Nanobody design against an invasion associated locus B family protein

The target, an invasion associated locus B family protein from Frigidibacter, possibly a single domain of it: MPVIPTTLRAAILILACSTAAPAQEAADPPQPQPPLWIIACSNETDPDELLCEVSQSIVMTAQNGQSQRVATLSFARAAGQADTQAFLALPLEVSLTEQAQIAVDGTERATFAWQSCDSSSCYATADVDEAWMAAMRAGTEMTAQFKARDQRDVSFAFQLRDFLRTEQMLP

The starting nanobody: QVQLAESGGGLVQPGGSLRLSCSASGGTSNVVMEGWYRQAPGKQRELVASIFLLQSSVTNYADSVKGRFTISRDNVEKRVYLEMNNLKPEDTAVYYCNAETLDDNYWGQGTQVTVSS

This is the structural model for those sequences.
Amino acid sequence: MPVIPTTLRAAILILACSTAAPAQEAADPPQPQPPLWIIACSNETDPDELLCEVSQSIVMTAQNGQSQRVATLSFARAAGQADTQAFLALPLEVSLTEQAQIAVDGTERATFAWQSCDSSSCYATADVDEAWMAAMRAGTEMTAQFKARDQRDVSFAFQLRDFLRTEQMLP
Amino acid sequence: QVQLAESGGGLVQPGGSLRLSCSASGGTSNVVMEGWYRQAPGKQRELVASIFLLQSSVTNYADSVKGRFTISRDNVEKRVYLEMNNLKPEDTAVYYCNAETLDDNYWGQGTQVTVSS
């Protein structure tokens, strides 16, 4: 006596409903925001050392619809190392006579030292201490302030949403 | 609040030249892009040229003005210029200076350029 479970007949009813909870597919889901922080890892420079980096770029969309990247801030850590290094890339027409400053939610946390410029950017670095890292994990906004070549004080804001979650992916 | 003032407009014959100047005052610290737009009667305002102030080699031009118009910035005077050469009747418009921060746009009141024989 093959007792094929009656559940298959209930499944037929489910099939007749066709499952078609079509409204769930037609509902307007919240649009996911693009990630603010991008993580990338590589061992191509040193096969014995995985280096991971989380970064945020600020892109200006001009009135005419064109985009211009104006700043990138990155935090790098190698596997097996506790230290985190910060890197800041800025446009070329910056004053190198004054260092860039970092504040989290209005409190100054670090000073970047200029390293070099190439044909696209000027680069600065800083070591990340525990107080700065803790402020970023708990904070809302981080500002980089620097002096332009024409002597204006310029400030760019990075958003700390999802920083903690993404930084936890570093080794 | 950024306030912009244009100068240098006027009447010129076809083939002639003009130089527009824009000065900015007020809270200009975070202005990172400046440019020129124009609006002819009955038309939409359109880009003419723009310049990124933190890397002045980064410029953009409308196709209709490439090779004839040049945007530049004087970092000492903090003025943006539009050099207009080989002017044509279709360049007739009100020219507006524009300044942009990451969050906001600012506009001058405009200067008339008329190209007519």

The site combines nonpolar target residues (M60, V70, P91, F146, F156) with polar ones (Q63, N64, E93, D150, R152). The nanobody's CDR1 hydrogen-bonds to R152 and S155, CDR2 pairs backbone to backbone with L92 and E93, CDR3 lies against M60 and Q63, and the framework reaches N64 and D150. Numbering is sequential along each chain. All structures and binding effects here are computed, not measured. Each step changes the working design, the best nanobody so far.

1. L102I alters a CDR3 leucine that packs against target I58, M60 and F156. The change is predicted to strengthen binding and is kept. Isoleucine retains those partners and adds target V70, so its earlier branch probably fits this nonpolar patch better.

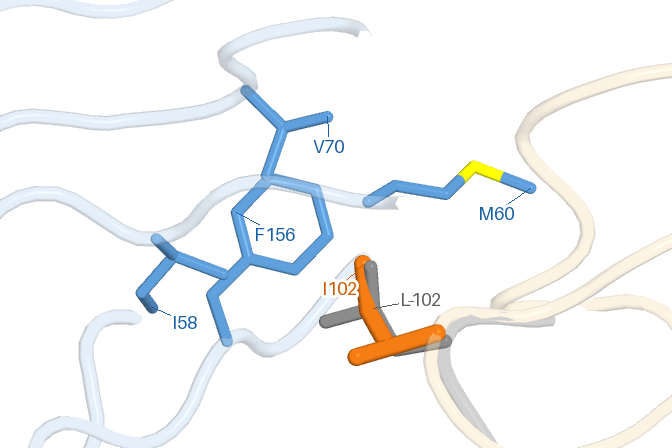
L102I beside target I58, M60, V70 and F156, with the old side chain gray, the new one orange and target residues blue. Only one of the repeated predictions is pictured each time, with dashes for its possible hydrogen bonds; the text goes by what most predictions agree on, which may be fewer bonds.

2. Q55F replaces a CDR2 glutamine resting on target L92. Predicted binding weakens greatly, and glutamine stays. The ring reaches target Q68, V70 and P91 as well as L92, but nanobody F52 loses V70 and P91, and L54 loses target F156. The added bulk seems to disturb its neighbors' fit.

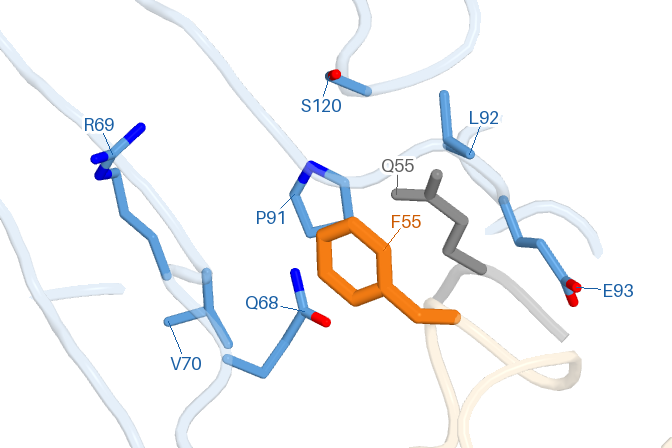
Q55F with target Q68, V70, P91 and L92.

3. V31I, at a CDR1 residue whose backbone bonds to target R152, is paired with Q55F, at the contact with target L92. The pair is predicted to weaken binding sharply and is dropped. The complex cannot be modelled with confidence. Since Q55F is damaging alone, this says little about V31I.

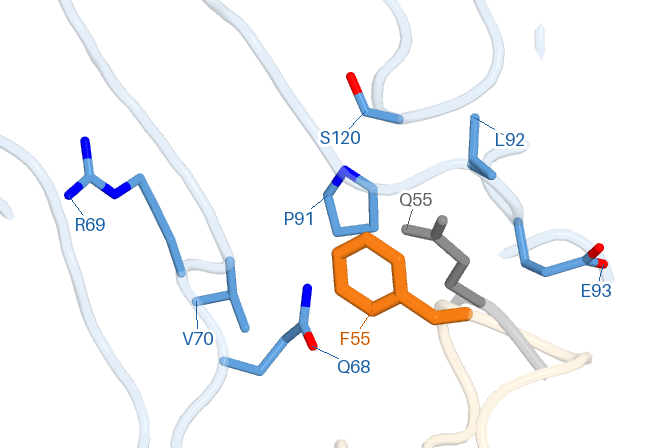
Q55F near target Q68, V70, P91 and L92.

4. V32L and F52W enlarge two side chains: V32 contacts target M60 and F156, while F52 lies on target Q68, V70 and P91. Together they are predicted to strengthen binding, and both join the working design. L32 keeps the same partners, and W52 shifts onto target M60, A62, Q66, S67 and Q68. Nanobody S50 gains a hydrogen bond to target N64, and Q55 one to the L92 backbone. Fuller coverage around M60 may explain the gain, though neither change is tested alone.

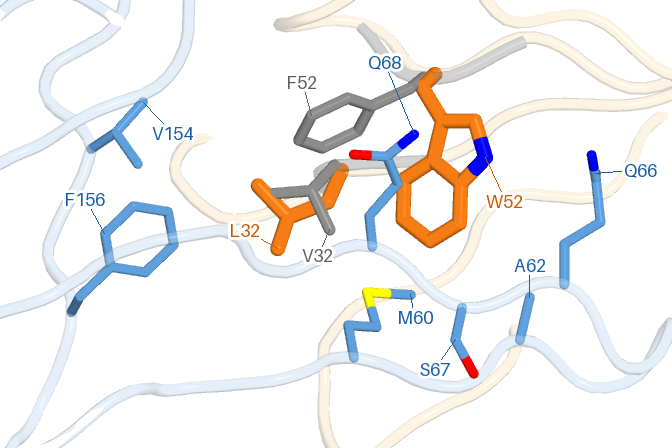
V32L and F52W with target M60, A62, Q66, Q68 and F156.

5. V31E and M33T make CDR1 more polar where V31's backbone bonds to target R152 and M33 touches target A62. The predicted result is much weaker binding, so neither is retained. E31 keeps the backbone bond but forms no salt bridge, T33 has no lasting contact, and nanobody T28 loses R152. Lost nonpolar packing at 33 may contribute.

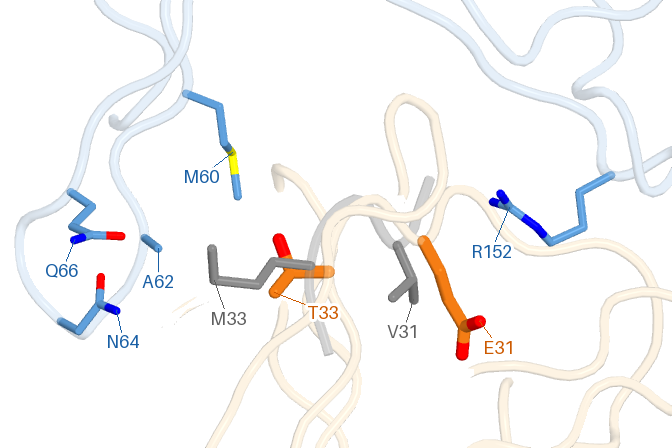
V31E and M33T with target M60, A62 and R152.

6. N30M replaces an asparagine hydrogen-bonded to the backbone of target S155, and T101I a threonine that only grazes target M60. Binding is predicted to weaken severely, and the working design stands. No reliable binding arrangement emerges. Methionine cannot reproduce asparagine's hydrogen bond, a plausible cost, but T101I could also be responsible.

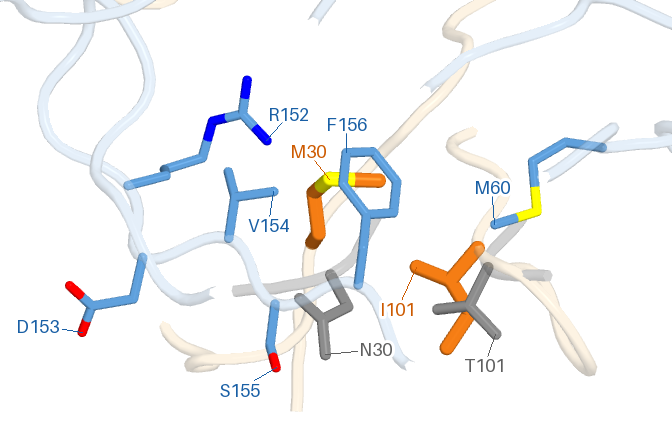
N30M and T101I near target M60, S155 and F156.

7. M33V and N105A shrink the methionine on target A62 and a CDR3 asparagine hydrogen-bonded to target Q63. These changes are predicted to strengthen binding and are carried forward. V33 contacts both M60 and A62, A105 rests against Q63, and W52 gains a hydrogen bond to target Q66. Compact nonpolar groups may let the surfaces settle together, though the credit cannot be divided.

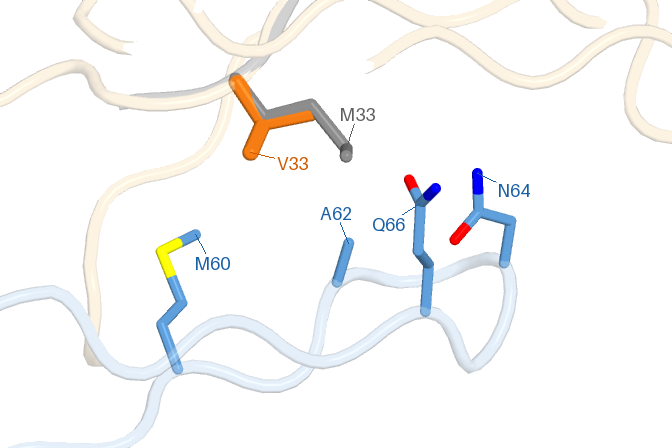
M33V with target M60, A62, N64 and Q66.

8. Q55F is combined with E100S. Q55 now hydrogen-bonds to the backbone at target L92 and S120, while E100 lies along target A62 and Q63 and bonds to the Q63 backbone. A large weakening is predicted, and both are discarded. F55 trades its bonds for packing on target Q68, V70 and P91, S100 makes only glancing contact, and L54 loses its backbone pairing with target E93. CDR2 again appears unsettled by the ring, leaving the cost of E100S uncertain.

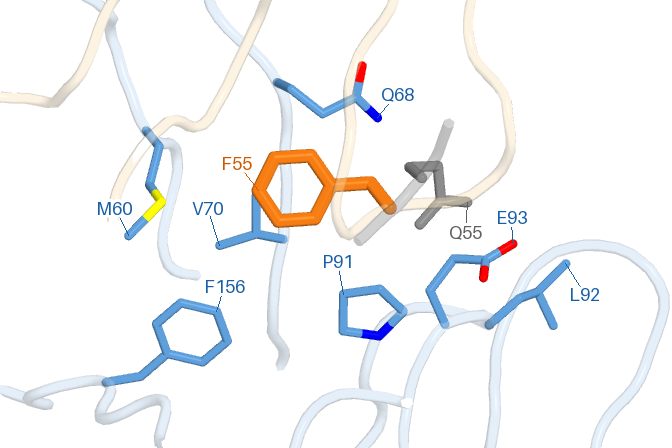
Q55F with target Q68, V70, P91, L92 and E93.

9. S29I and N30H alter the CDR1 residues that bond to target R152 and S155, respectively. The pair is predicted to weaken binding substantially and is left out. H30 contacts target D153, V154 and S155, but nanobody positions 28, 29 and 31 all lose their backbone bonds to R152. The larger side chains probably shift the loop away from that arginine.

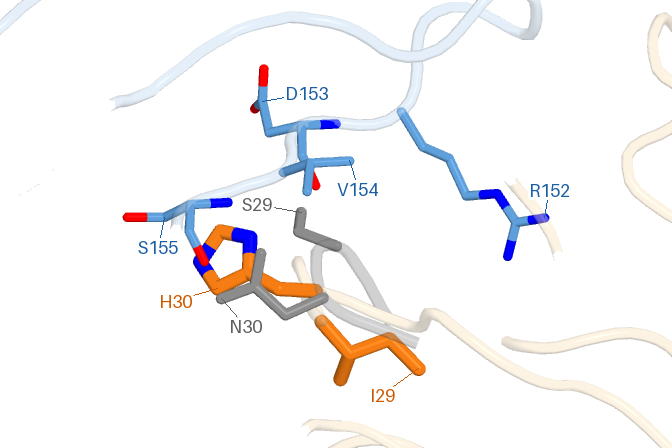
S29I and N30H beside target R152, D153, V154 and S155.

10. E34M and D103E change CDR1 and CDR3 residues that have no persistent target contact. Predicted binding is essentially unchanged, and the working design stays as it is. Neither replacement engages the target, which likely explains the indifference.

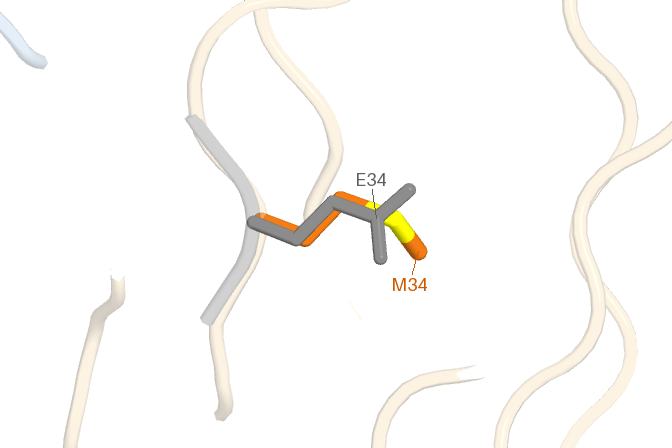
E34M, with no target residue close enough to be drawn.

11. L53G and L54F change adjacent CDR2 leucines. L53 only brushes target E93 and R152, whereas L54 packs against target P91, F146 and V154 and pairs with the L92 and E93 backbone. Much weaker binding is predicted, so both leucines remain. F54 adds target A148, but the backbone pairing disappears, along with Q55's bond to L92 and the bonds from T28 and S29 to R152. Glycine's flexibility or the ring's bulk could distort the loop.

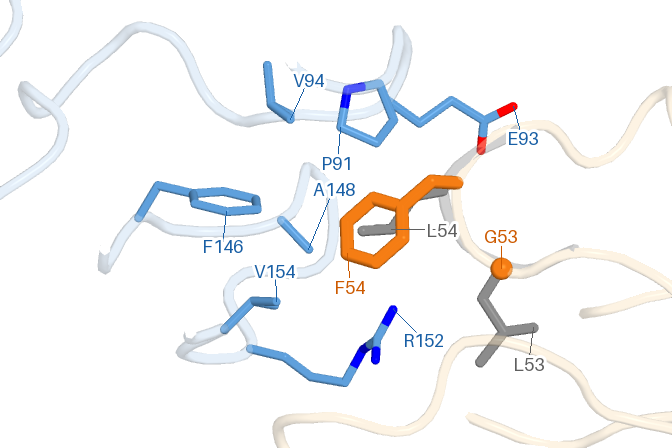
L53G and L54F with target P91, E93, F146, A148, R152 and V154.

12. W52D replaces the tryptophan spanning target M60 and Q66 to Q68, and A105Y the alanine against target Q63. This combination is predicted to weaken binding markedly and is not adopted. D52 offers only a hydrogen bond to Q68, Y105 finds no new partner, and nanobody Y37 and S50 lose their bonds to target N64. Losing the broad aromatic surface at 52 is a likely contributor.

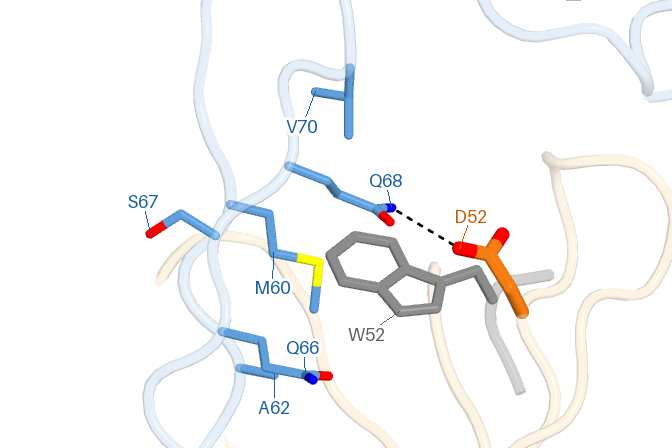
W52D with target M60, Q66, S67 and Q68.

13. L53F alters the leucine skimming target E93 and R152, and S57T a serine with no stable contact. Predicted binding weakens considerably, and neither is kept. F53 packs against target A148, D150 and R152, yet L54 and Q55 lose their bonds to target L92, and S29 its bond to R152. The new packing may pull CDR2 out of place.

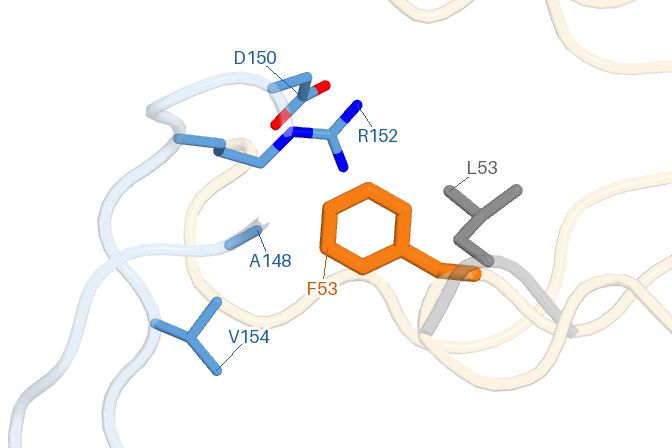
L53F with target A148, D150, R152 and V154.

14. L53H changes the same lightly touching leucine on its own. It is predicted to weaken binding, and leucine stays. H53 hydrogen-bonds to target R152, but Q55 lets go of target L92. Every variant at 53 loses that Q55 bond, suggesting that leucine helps shape the loop.

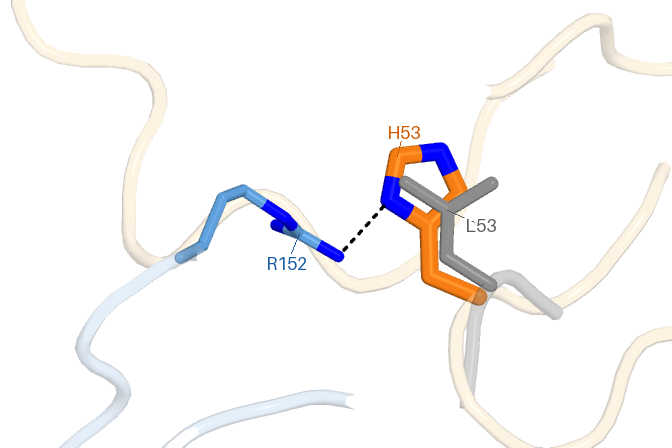
L53H beside target R152.

15. L32V restores the starting valine at the contact with target M60 and F156, while E100V replaces the glutamate on target A62 and Q63. The prediction is a steep weakening of binding, and both are set aside. The model finds no trustworthy placement. V32 was compatible with the starting interface, so suspicion falls on losing E100's reach and hydrogen bond, though that change is not isolated.

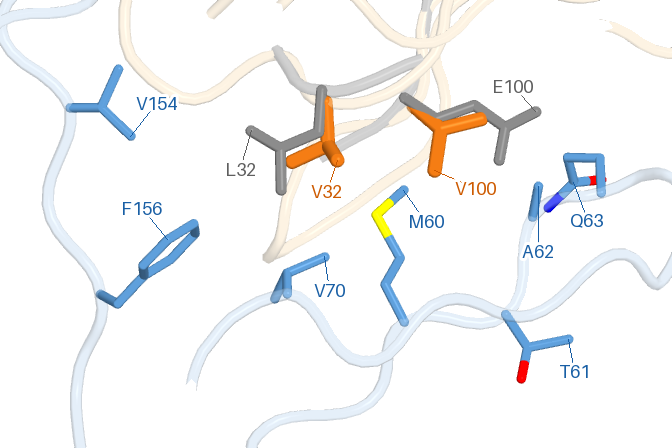
L32V and E100V overlaid on the working design's pose, with target M60, A62, Q63 and F156.

The best design comes from step 7 and carries V32L, M33V, F52W, L102I and N105A. It is predicted to bind far more strongly than the start, with a confidently modelled interface.

Its sequence: QVQLAESGGGLVQPGGSLRLSCSASGGTSNVLVEGWYRQAPGKQRELVASIWLLQSSVTNYADSVKGRFTISRDNVEKRVYLEMNNLKPEDTAVYYCNAETIDDAYWGQGTQVTVSS

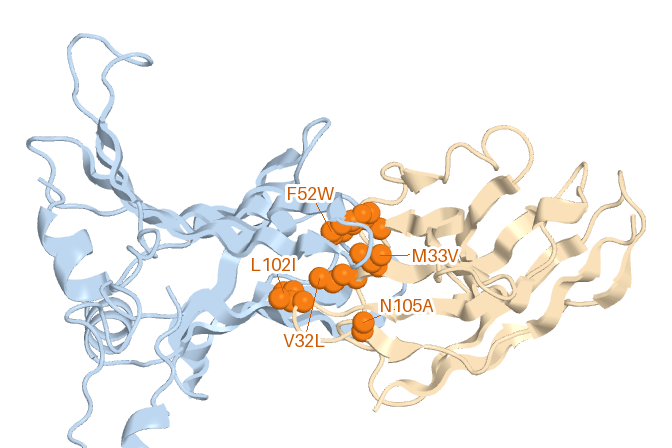
The final complex, target pale blue and nanobody pale orange, with side chains that differ from the start as orange spheres.

The predictions favor nonpolar coverage of target M60, A62 and F156 by nanobody L32, V33 and I102, with a broad tryptophan at 52 extending over target Q66 to Q68. At target Q63 they favor a long polar E100 alongside a small A105. Around this center, they favor preserving the hydrogen bonds from CDR1 to target R152 and S155, and from CDR2 to target L92 and E93, with leucines at 53 and 54 and glutamine at 55. The framework contacts with target N64 and D150 are present in the final design, but those nanobody residues are never varied.

The predictions argue against rings at 53 and 55 and, less certainly because the changes come in pairs, against bulk at 29, 30 and 54, polar replacements at 33 and 52, or shortening E100. On this target, a new contact is often a poor trade when neighboring backbone hydrogen bonds are lost.